The starting design is an 80-residue minibinder against an RNA polymerase sigma-70 factor from Chitinophagaceae, possibly just one domain of that protein. Every binding verdict here comes from a predicted interface, so structures and outcomes alike are computed, not measured.

Target sequence: MTLHANDISALQQRIAAESDQQAYKALYLHFQPWLYQFAYSFIKSHELAEEIVSDVFIRVWQKRTQLLGVENLRLYLYVSTKNHALNYLQKMRRNRSFSLDELSVEITSIQAGPDQLLITKEMHDRVTLAVNQLPLRCKMIFKLVKEDGLKYREVAELLGISVKTVEAQITLAVKKLGNTIRFEAGRSTPLNSNPGD

Starting design: MEVEVLDVKIYEGYIEVEMKLRNSDGKSATVVVRDYTKDGSITVEVIKSSSDDDDDDIEYFKEDAKLVYRILKAFFLPNQ

Predicted complex (target, then binder):
Amino acid sequence: MTLHANDISALQQRIAAESDQQAYKALYLHFQPWLYQFAYSFIKSHELAEEIVSDVFIRVWQKRTQLLGVENLRLYLYVSTKNHALNYLQKMRRNRSFSLDELSVEITSIQAGPDQLLITKEMHDRVTLAVNQLPLRCKMIFKLVKEDGLKYREVAELLGISVKTVEAQITLAVKKLGNTIRFEAGRSTPLNSNPGD
Amino acid sequence: MEVEVLDVKIYEGYIEVEMKLRNSDGKSATVVVRDYTKDGSITVEVIKSSSDDDDDDIEYFKEDAKLVYRILKAFFLPNQ
Repeated sequence: MTLHANDISALQQRIAAESDQQAYKALYLHFQPWLYQFAYSFIKSHELAEEIVSDVFIRVWQKRTQLLGVENLRLYLYVSTKNHALNYLQKMRRNRSFSLDELSVEITSIQAGPDQLLITKEMHDRVTLAVNQLPLRCKMIFKLVKEDGLKYREVAELLGISVKTVEAQITLAVKKLGNTIRFEAGRSTPLNSNPGD
Repeated sequence: MEVEVLDVKIYEGYIEVEMKLRNSDGKSATVVVRDYTKDGSITVEVIKSSSDDDDDDIEYFKEDAKLVYRILKAFFLPNQ
């Protein structure tokens, strides 16, 4: 993701106040891959996931003047995507409820942060494998927080669960994945230790 | 070095990780790493150590805990 929170707010204002089609396109291009993956986790169809994201953004444009009242556009887009996906599932399955256990979550590679130079390819591959072995509920919450950048309260609101449940699932994920950390034992002064001792 | 993550607390502007570290010599320490993310300071507190009377061992555990924390942050903890 190349857009920061301030950049998103600027696009939001240009869309809402000026009907700025270039800002609208920029917002779409930024969010489409993330919302697509999120929609796909529910609908398990590439074509329907594309349609859901398209429908979400058509509504964003149609209701654009109301965007000034939206305090958290990122969360708004995710909620809208979830609601569209659940509506399709209800029509297709004749189901009336949503369950986290029915999701499909695909993680191809975990993106490490700015400190990637501290991490070997072997460690990266081990972590990616371990993440994909997480229980599905845990994996979805972890992905939304770590990859999609949602805050705990946002994930809780999005999924209809308590903040404490989000915390517990993140803790579980970190505990399971933390056990994959190995580095050279017996080295007393690795290049990452503080000098002088 | 073997790592066991015991607890994780994530709040706005603050991350806390409790971990147990065990080196190849069989020595261990329980450590709490606190990341005050708004000012970028990271503190490390050794809560329990098999080597309480060896200041060098304590400092090595603190340095290893910082390394472990940076790995956890890079892979598993939110950027904010």

The binder sits on the target with its first strand and its helix. Binder Met1 forms a backbone hydrogen bond with target Phe183, and strand residues Val5, Leu6 and Val8 lie along the target helix carrying Val174, Lys175 and Gly178. On the binder's helix, Asp64, Leu67 and Val68 gather around target Phe183, while Ile71 and Leu72 meet target Ile181. At the end of that helix, Phe75 and Phe76 rest on a largely hydrophobic target surface that includes Ile119, Val127, Phe142 and Leu177. Throughout, residues numbered up to 80 are the binder's, and those above 100 are the target's.

## Variant 1

With p.Val8Ala, predicted affinity is about the same as for the starting design. Val8, on the first strand, rests against target Val174, whereas alanine only grazes Val174 and Thr171. Neighboring Ile10 picks up contact with Val174, which may offset the smaller side chain. The change is not kept.

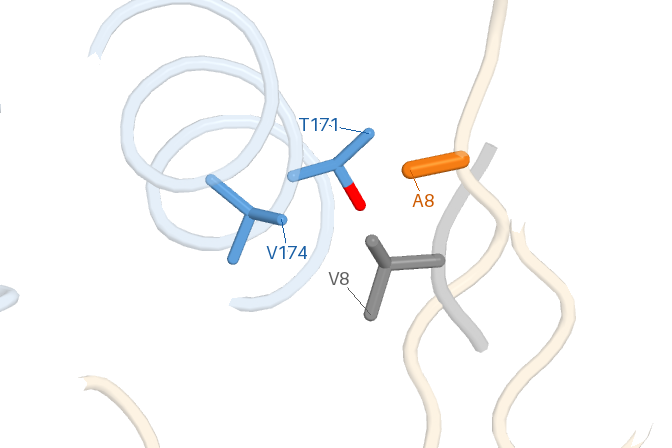
The p.Val8Ala change near target Thr171 and Val174, with the old side chain gray, the new one orange and target residues blue. In every panel, a dashed line is a polar contact in that particular model; the text goes by what most predictions agree on, which may be fewer bonds.

## Variant 2

The pair p.Glu12Met/p.Tyr60His is computed to be neutral. Loop position 12 has no lasting contact with the target as either residue. On the helix, Tyr60 has none either, and histidine merely brushes target Arg187. Both positions seem too peripheral to matter here, and neither change is retained.

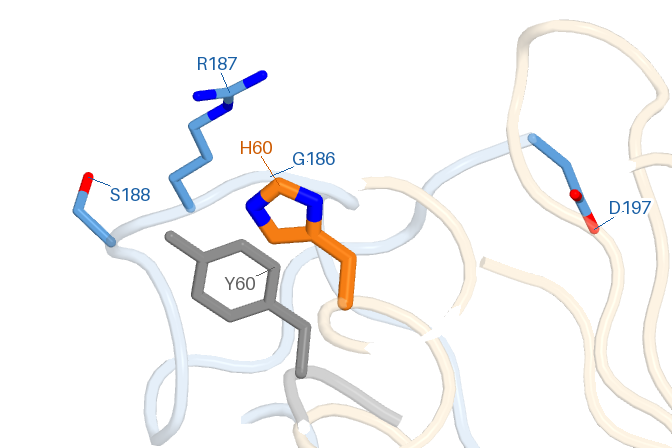
The p.Tyr60His change, with target Gly186, Arg187, Ser188 and Asp197.

## Variant 3

Carrying p.Met1Leu/p.Glu63Gln, the binder is predicted to bind about as well as before. Leucine at the N-terminus lies against target Ser188, giving up methionine's packing and backbone hydrogen bond with Phe183. Helix position 63 stays clear of the target. The pose shifts, and Asp64 and Leu67 also leave Phe183; the contacts do not explain why this costs so little. Both changes are dropped.

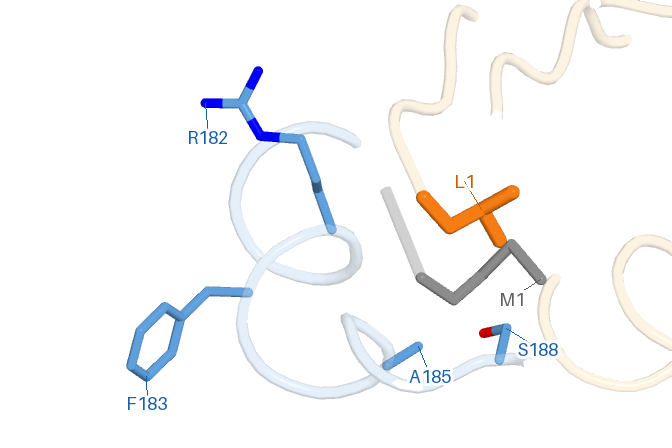
The p.Met1Leu change, with target Arg182, Phe183, Ala185 and Ser188.

## Variant 4

The change p.Leu77Asn leaves predicted affinity essentially level. Leu77, in the loop after the helix, covers target Val174, while the polar asparagine just reaches Lys146. Phe76 loses target Val127 and Leu177, but Leu72 gains Leu177 and Ile71 gains Met123, so the hydrophobic packing may simply be redistributed. Leucine stays.

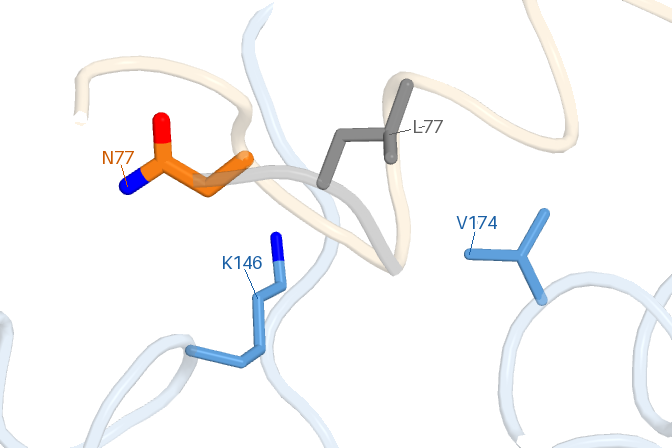
The p.Leu77Asn change, with target Lys146 and Val174.

## Variant 5

With p.Val3Glu, the design is predicted to bind worse. Val3, early in the first strand, lightly touches target Gly178, Asn179 and Ile181. The glutamate variant has no reliably modelled pose, so its contacts cannot be read. A charge may be poorly tolerated beside hydrophobic Ile181, or the strand may miss valine's β-branching. The change is discarded.

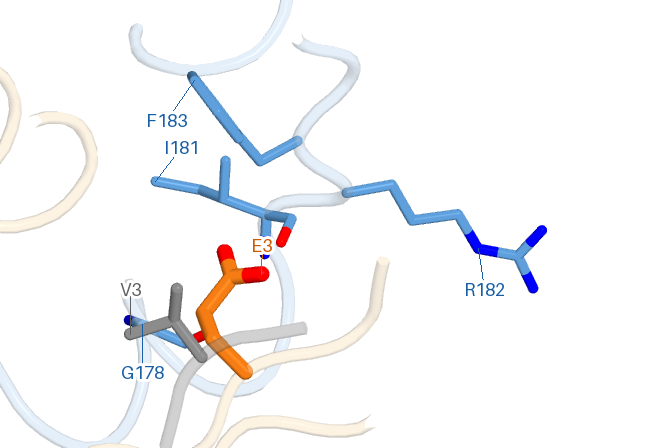
The p.Val3Glu change, with target Gly178, Ile181, Arg182 and Phe183.

## Variant 6

For p.Tyr60Glu, the predicted affinity hardly moves. Neither tyrosine nor glutamate holds a contact with the target from this helix position, and contacts around target Phe183 and Ile181 are only reshuffled. Together with the histidine variant, this suggests that position 60 is permissive. Tyrosine remains.

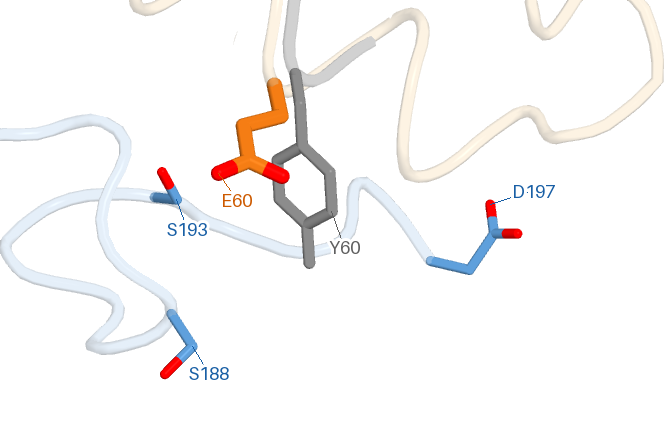
The p.Tyr60Glu change, with target Ser188, Ser193 and Asp197.

## Variant 7

The change p.Glu12Ala is computed to make no real difference. Like glutamate and methionine, alanine in this loop does not engage the target. Elsewhere, Arg70 loses contact with target Leu118 at no evident cost. The starting design is still the best design so far.

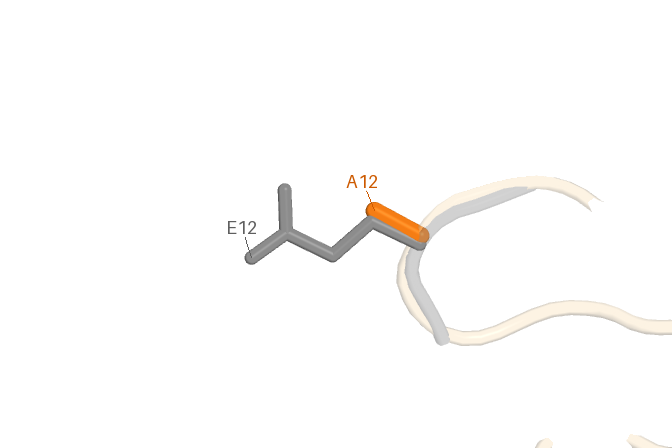
The p.Glu12Ala change, with the old binder laid onto the new pose and no target residue near enough to draw.

## Variant 8

With p.Ile10Phe, the binder is predicted to bind more tightly. Ile10, on the first strand, only skims target Tyr152 and Ile170. Phenylalanine packs against both and against Glu167, so the larger ring probably fills space that isoleucine leaves open. Val8 also gains contact with target Thr171, although Leu6 loses its backbone hydrogen bond to Lys175. This becomes the best design so far.

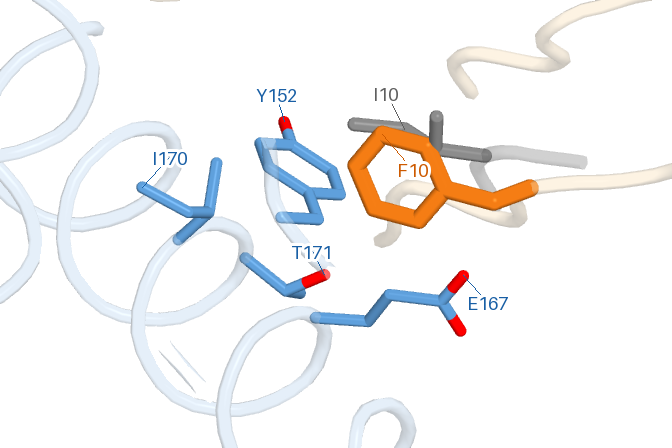
The p.Ile10Phe change, with the old binder laid onto the new pose, and target Tyr152, Glu167, Ile170 and Thr171.

## Variant 9

Adding p.Leu67Phe gives much the same predicted affinity as the best design so far. Leucine on the helix already lies against target Leu118 and Phe183, and phenylalanine meets the same partners. The extra bulk apparently finds nothing new to cover, and it is not carried forward.

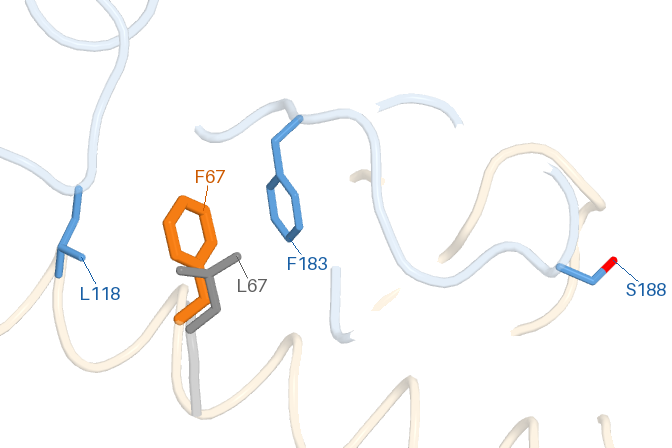
The p.Leu67Phe change, with target Leu118, Phe183 and Ser188.

## Variant 10

The pair p.Val68Ala/p.Pro78Ser is computed to be favorable. Helix position 68 still touches target Phe183 as alanine. In the C-terminal loop, Pro78 has been resting on target Tyr152, and serine keeps no stable contact. Meanwhile Ile71 gains Phe183 and Asp64 gains Ala185, though Ile71 loses Met123. A smaller residue at 68 may let the helix settle around Phe183, but the effects of the two changes cannot be separated. Both join the best design so far.

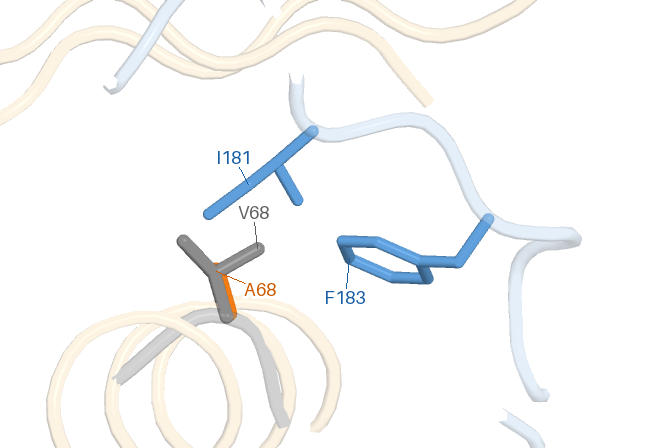
The p.Val68Ala change, with target Ile181 and Phe183.

## Variant 11

Predicted affinity is higher with p.Ile71Leu. Isoleucine at this helix position contacts target Leu117, Ile181 and Phe183. Leucine keeps Ile181 and Phe183 and trades Leu117 for Leu118, Ile119 and Met123, while Phe75 gains Ile181. The two side chains are the same size, so the likely advantage is shape: leucine branches farther from the backbone and also suits a helix better. The change is carried forward.

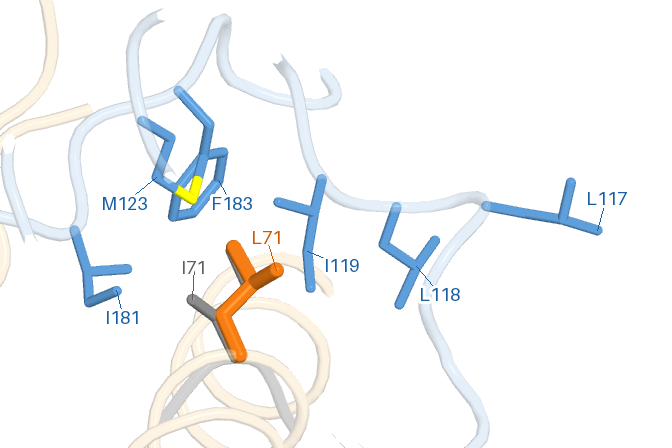
The p.Ile71Leu change, with target Leu117, Leu118, Ile119, Met123, Ile181 and Phe183.

## Variant 12

The variant p.Ala74His/p.Phe76Ile is predicted to bind more weakly. Near the helix end, histidine keeps alanine's backbone hydrogen bond to target Lys146, bonds to the backbone of Gln111 and Gly113, and lies against Leu117 and Ile119. Isoleucine at 76 retains target Phe142 and Leu177 and adds Val174, but loses the ring's reach to Val127 and Ile181. That lost packing may outweigh the new hydrogen bonds, although histidine could itself be the burden. Neither change is kept.

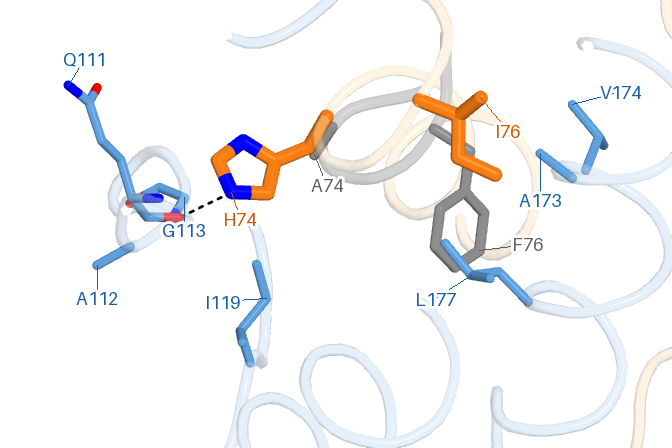
The p.Ala74His/p.Phe76Ile changes, with target Gln111, Ala112, Gly113, Ile119, Ala173, Val174 and Leu177.

## Variant 13

With p.Asp64Ile/p.Ser78Met, predicted affinity is far lower. Isoleucine on the helix meets target Phe183 and Ala185, just as aspartate does. Ser78 sits at the fringe of target Val145 and Tyr152, whereas methionine lies against Gly113 and Lys146. Elsewhere, Val3 loses Ile181 and Leu71 loses Met123, and target Arg187 gains a salt bridge with Asp57 but comes close to the like-charged Lys27. These shifts suggest disturbed seating, without showing which change causes it. Both are rejected.

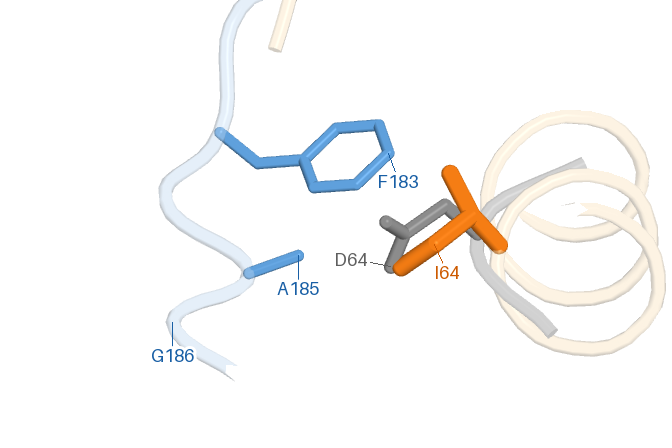
The p.Asp64Ile change, with target Phe183, Ala185 and Gly186.

## Variant 14

The design with p.Leu6Tyr/p.Phe75Leu is predicted to bind better. Strand position 6 only grazes target Lys175 with either side chain. On the helix, leucine at 75 keeps target Ile119, Met123 and Val127, and gives up phenylalanine's contacts with Ile110, Ala112, His124 and Ile181. Arg70 gains a salt bridge with target Asp115. The smaller side chain may fit more comfortably despite touching less, though tyrosine could also contribute. Both changes enter the best design so far.

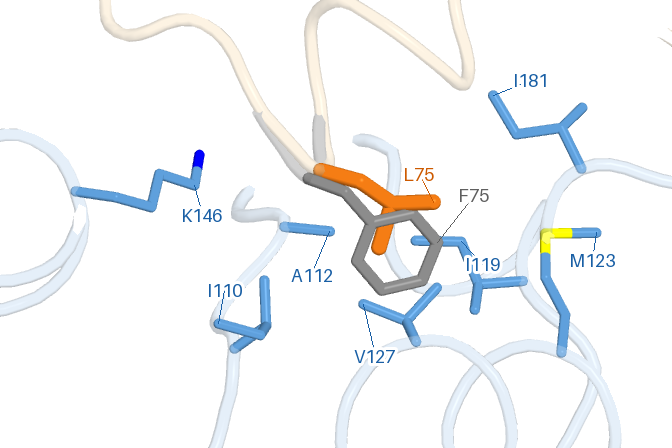
The p.Phe75Leu change, with target Ile110, Ala112, Ile119, Met123, Val127, Lys146 and Ile181.

## Variant 15

The charge reversal p.Lys27Asp leaves predicted affinity about where it is. Lys27, on the third strand, is only just in reach of target Asn192, and aspartate has no persistent partner. Charge at this outlying position seems to matter little in this design, and lysine stays.

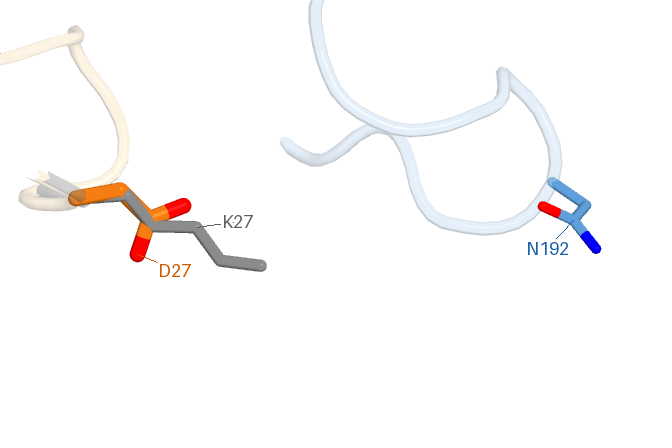
The p.Lys27Asp change, with target Asn192.

## Variant 16

The combination p.Val5Ile/p.Leu75Phe is computed to be strongly unfavorable. Isoleucine on the first strand contacts target Val174 and Lys175, as valine does. The restored phenylalanine adds Ile110 and His124 to leucine's partners, while Leu72 loses target Ile181. As in variant 14, the design with leucine at 75 fares better, which hints that the ring crowds this site. Neither comparison isolates that position, however, and extra bulk at 5 may share the blame. Neither change is retained.

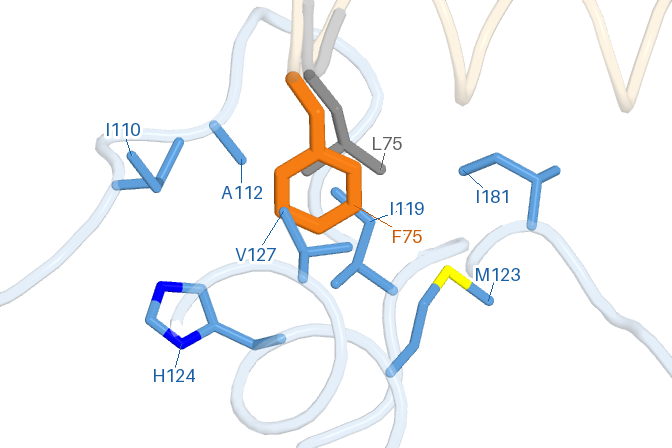
The p.Leu75Phe change, with target Ile110, Ala112, Ile119, Met123, His124, Val127 and Ile181.

## Variant 17

With p.Ala74Ser, the binder is predicted to bind about equally well. In the best design so far, Ala74 rests against target Ala112 and Asp115. Serine instead hydrogen-bonds to the backbone of Gly113, keeping the backbone bond to Lys146. Asn79 gains a hydrogen bond to the backbone of target Val145, but the salt bridge from Arg70 to Asp115 disappears. The gains and losses plausibly cancel, and alanine stays.

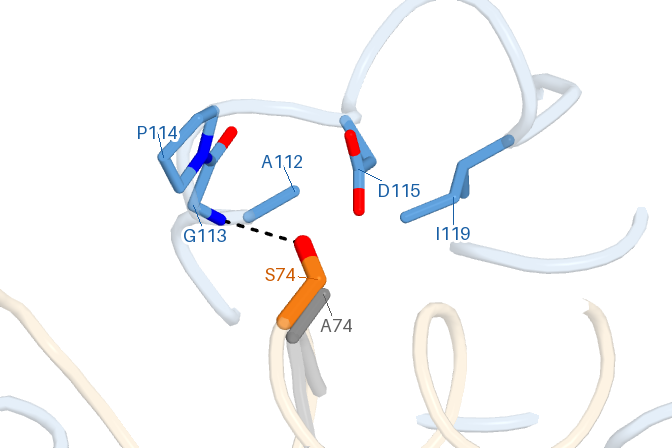
The p.Ala74Ser change, with target Ala112, Gly113, Pro114, Asp115 and Ile119.

## The final design and the target's preferences

The overall best is variant 14, which carries p.Leu6Tyr/p.Ile10Phe/p.Val68Ala/p.Ile71Leu/p.Phe75Leu/p.Pro78Ser. It is predicted to bind far more tightly than the starting design, and its interface is modelled with confidence.

Final design: MEVEVYDVKFYEGYIEVEMKLRNSDGKSATVVVRDYTKDGSITVEVIKSSSDDDDDDIEYFKEDAKLAYRLLKALFLSNQ

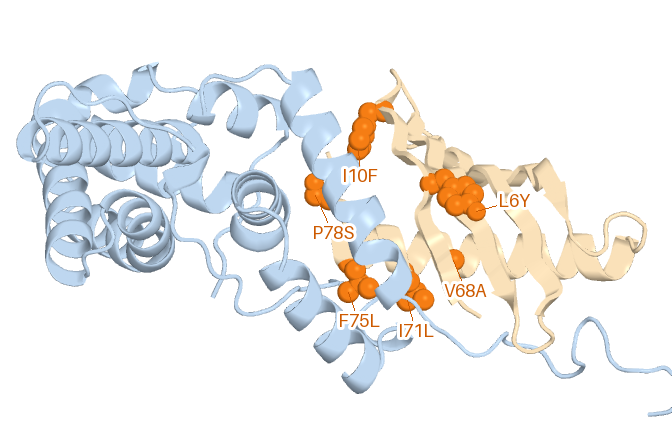
The whole final complex, with the target pale blue, the binder pale orange and the side chains that differ from the start as orange spheres.

The predictions favor a mostly hydrophobic interface with well-matched side-chain shapes. On the binder's strand, valines at 3, 5 and 8 cover target Ile181, Val174 and Thr171, and an aromatic ring at 10 reaches Tyr152 and Ile170. On the helix, leucine is favored over isoleucine at 71, facing target Leu118, Ile181 and Phe183. These preferences at 10 and 71 are the clearest, since each comes from a single change.

Paired changes point more tentatively to a small residue at 68 beside target Phe183, leucine at 75 against Ile119, Met123 and Val127, and phenylalanine at 76 against Phe142 and Leu177. Polar contacts frame this core, including Arg70 with target Asp115 and the backbone of Ala74 with Lys146. Positions 12, 27, 60 and 63 tolerate the substitutions tried.

The predictions argue against glutamate at 3, and against the pairings of His74 with Ile76, Ile64 with Met78, and Ile5 with Phe75. They do not consistently reward extra bulk or extra hydrogen bonds: a larger side chain is favored where it appears to fill open space, as at position 10.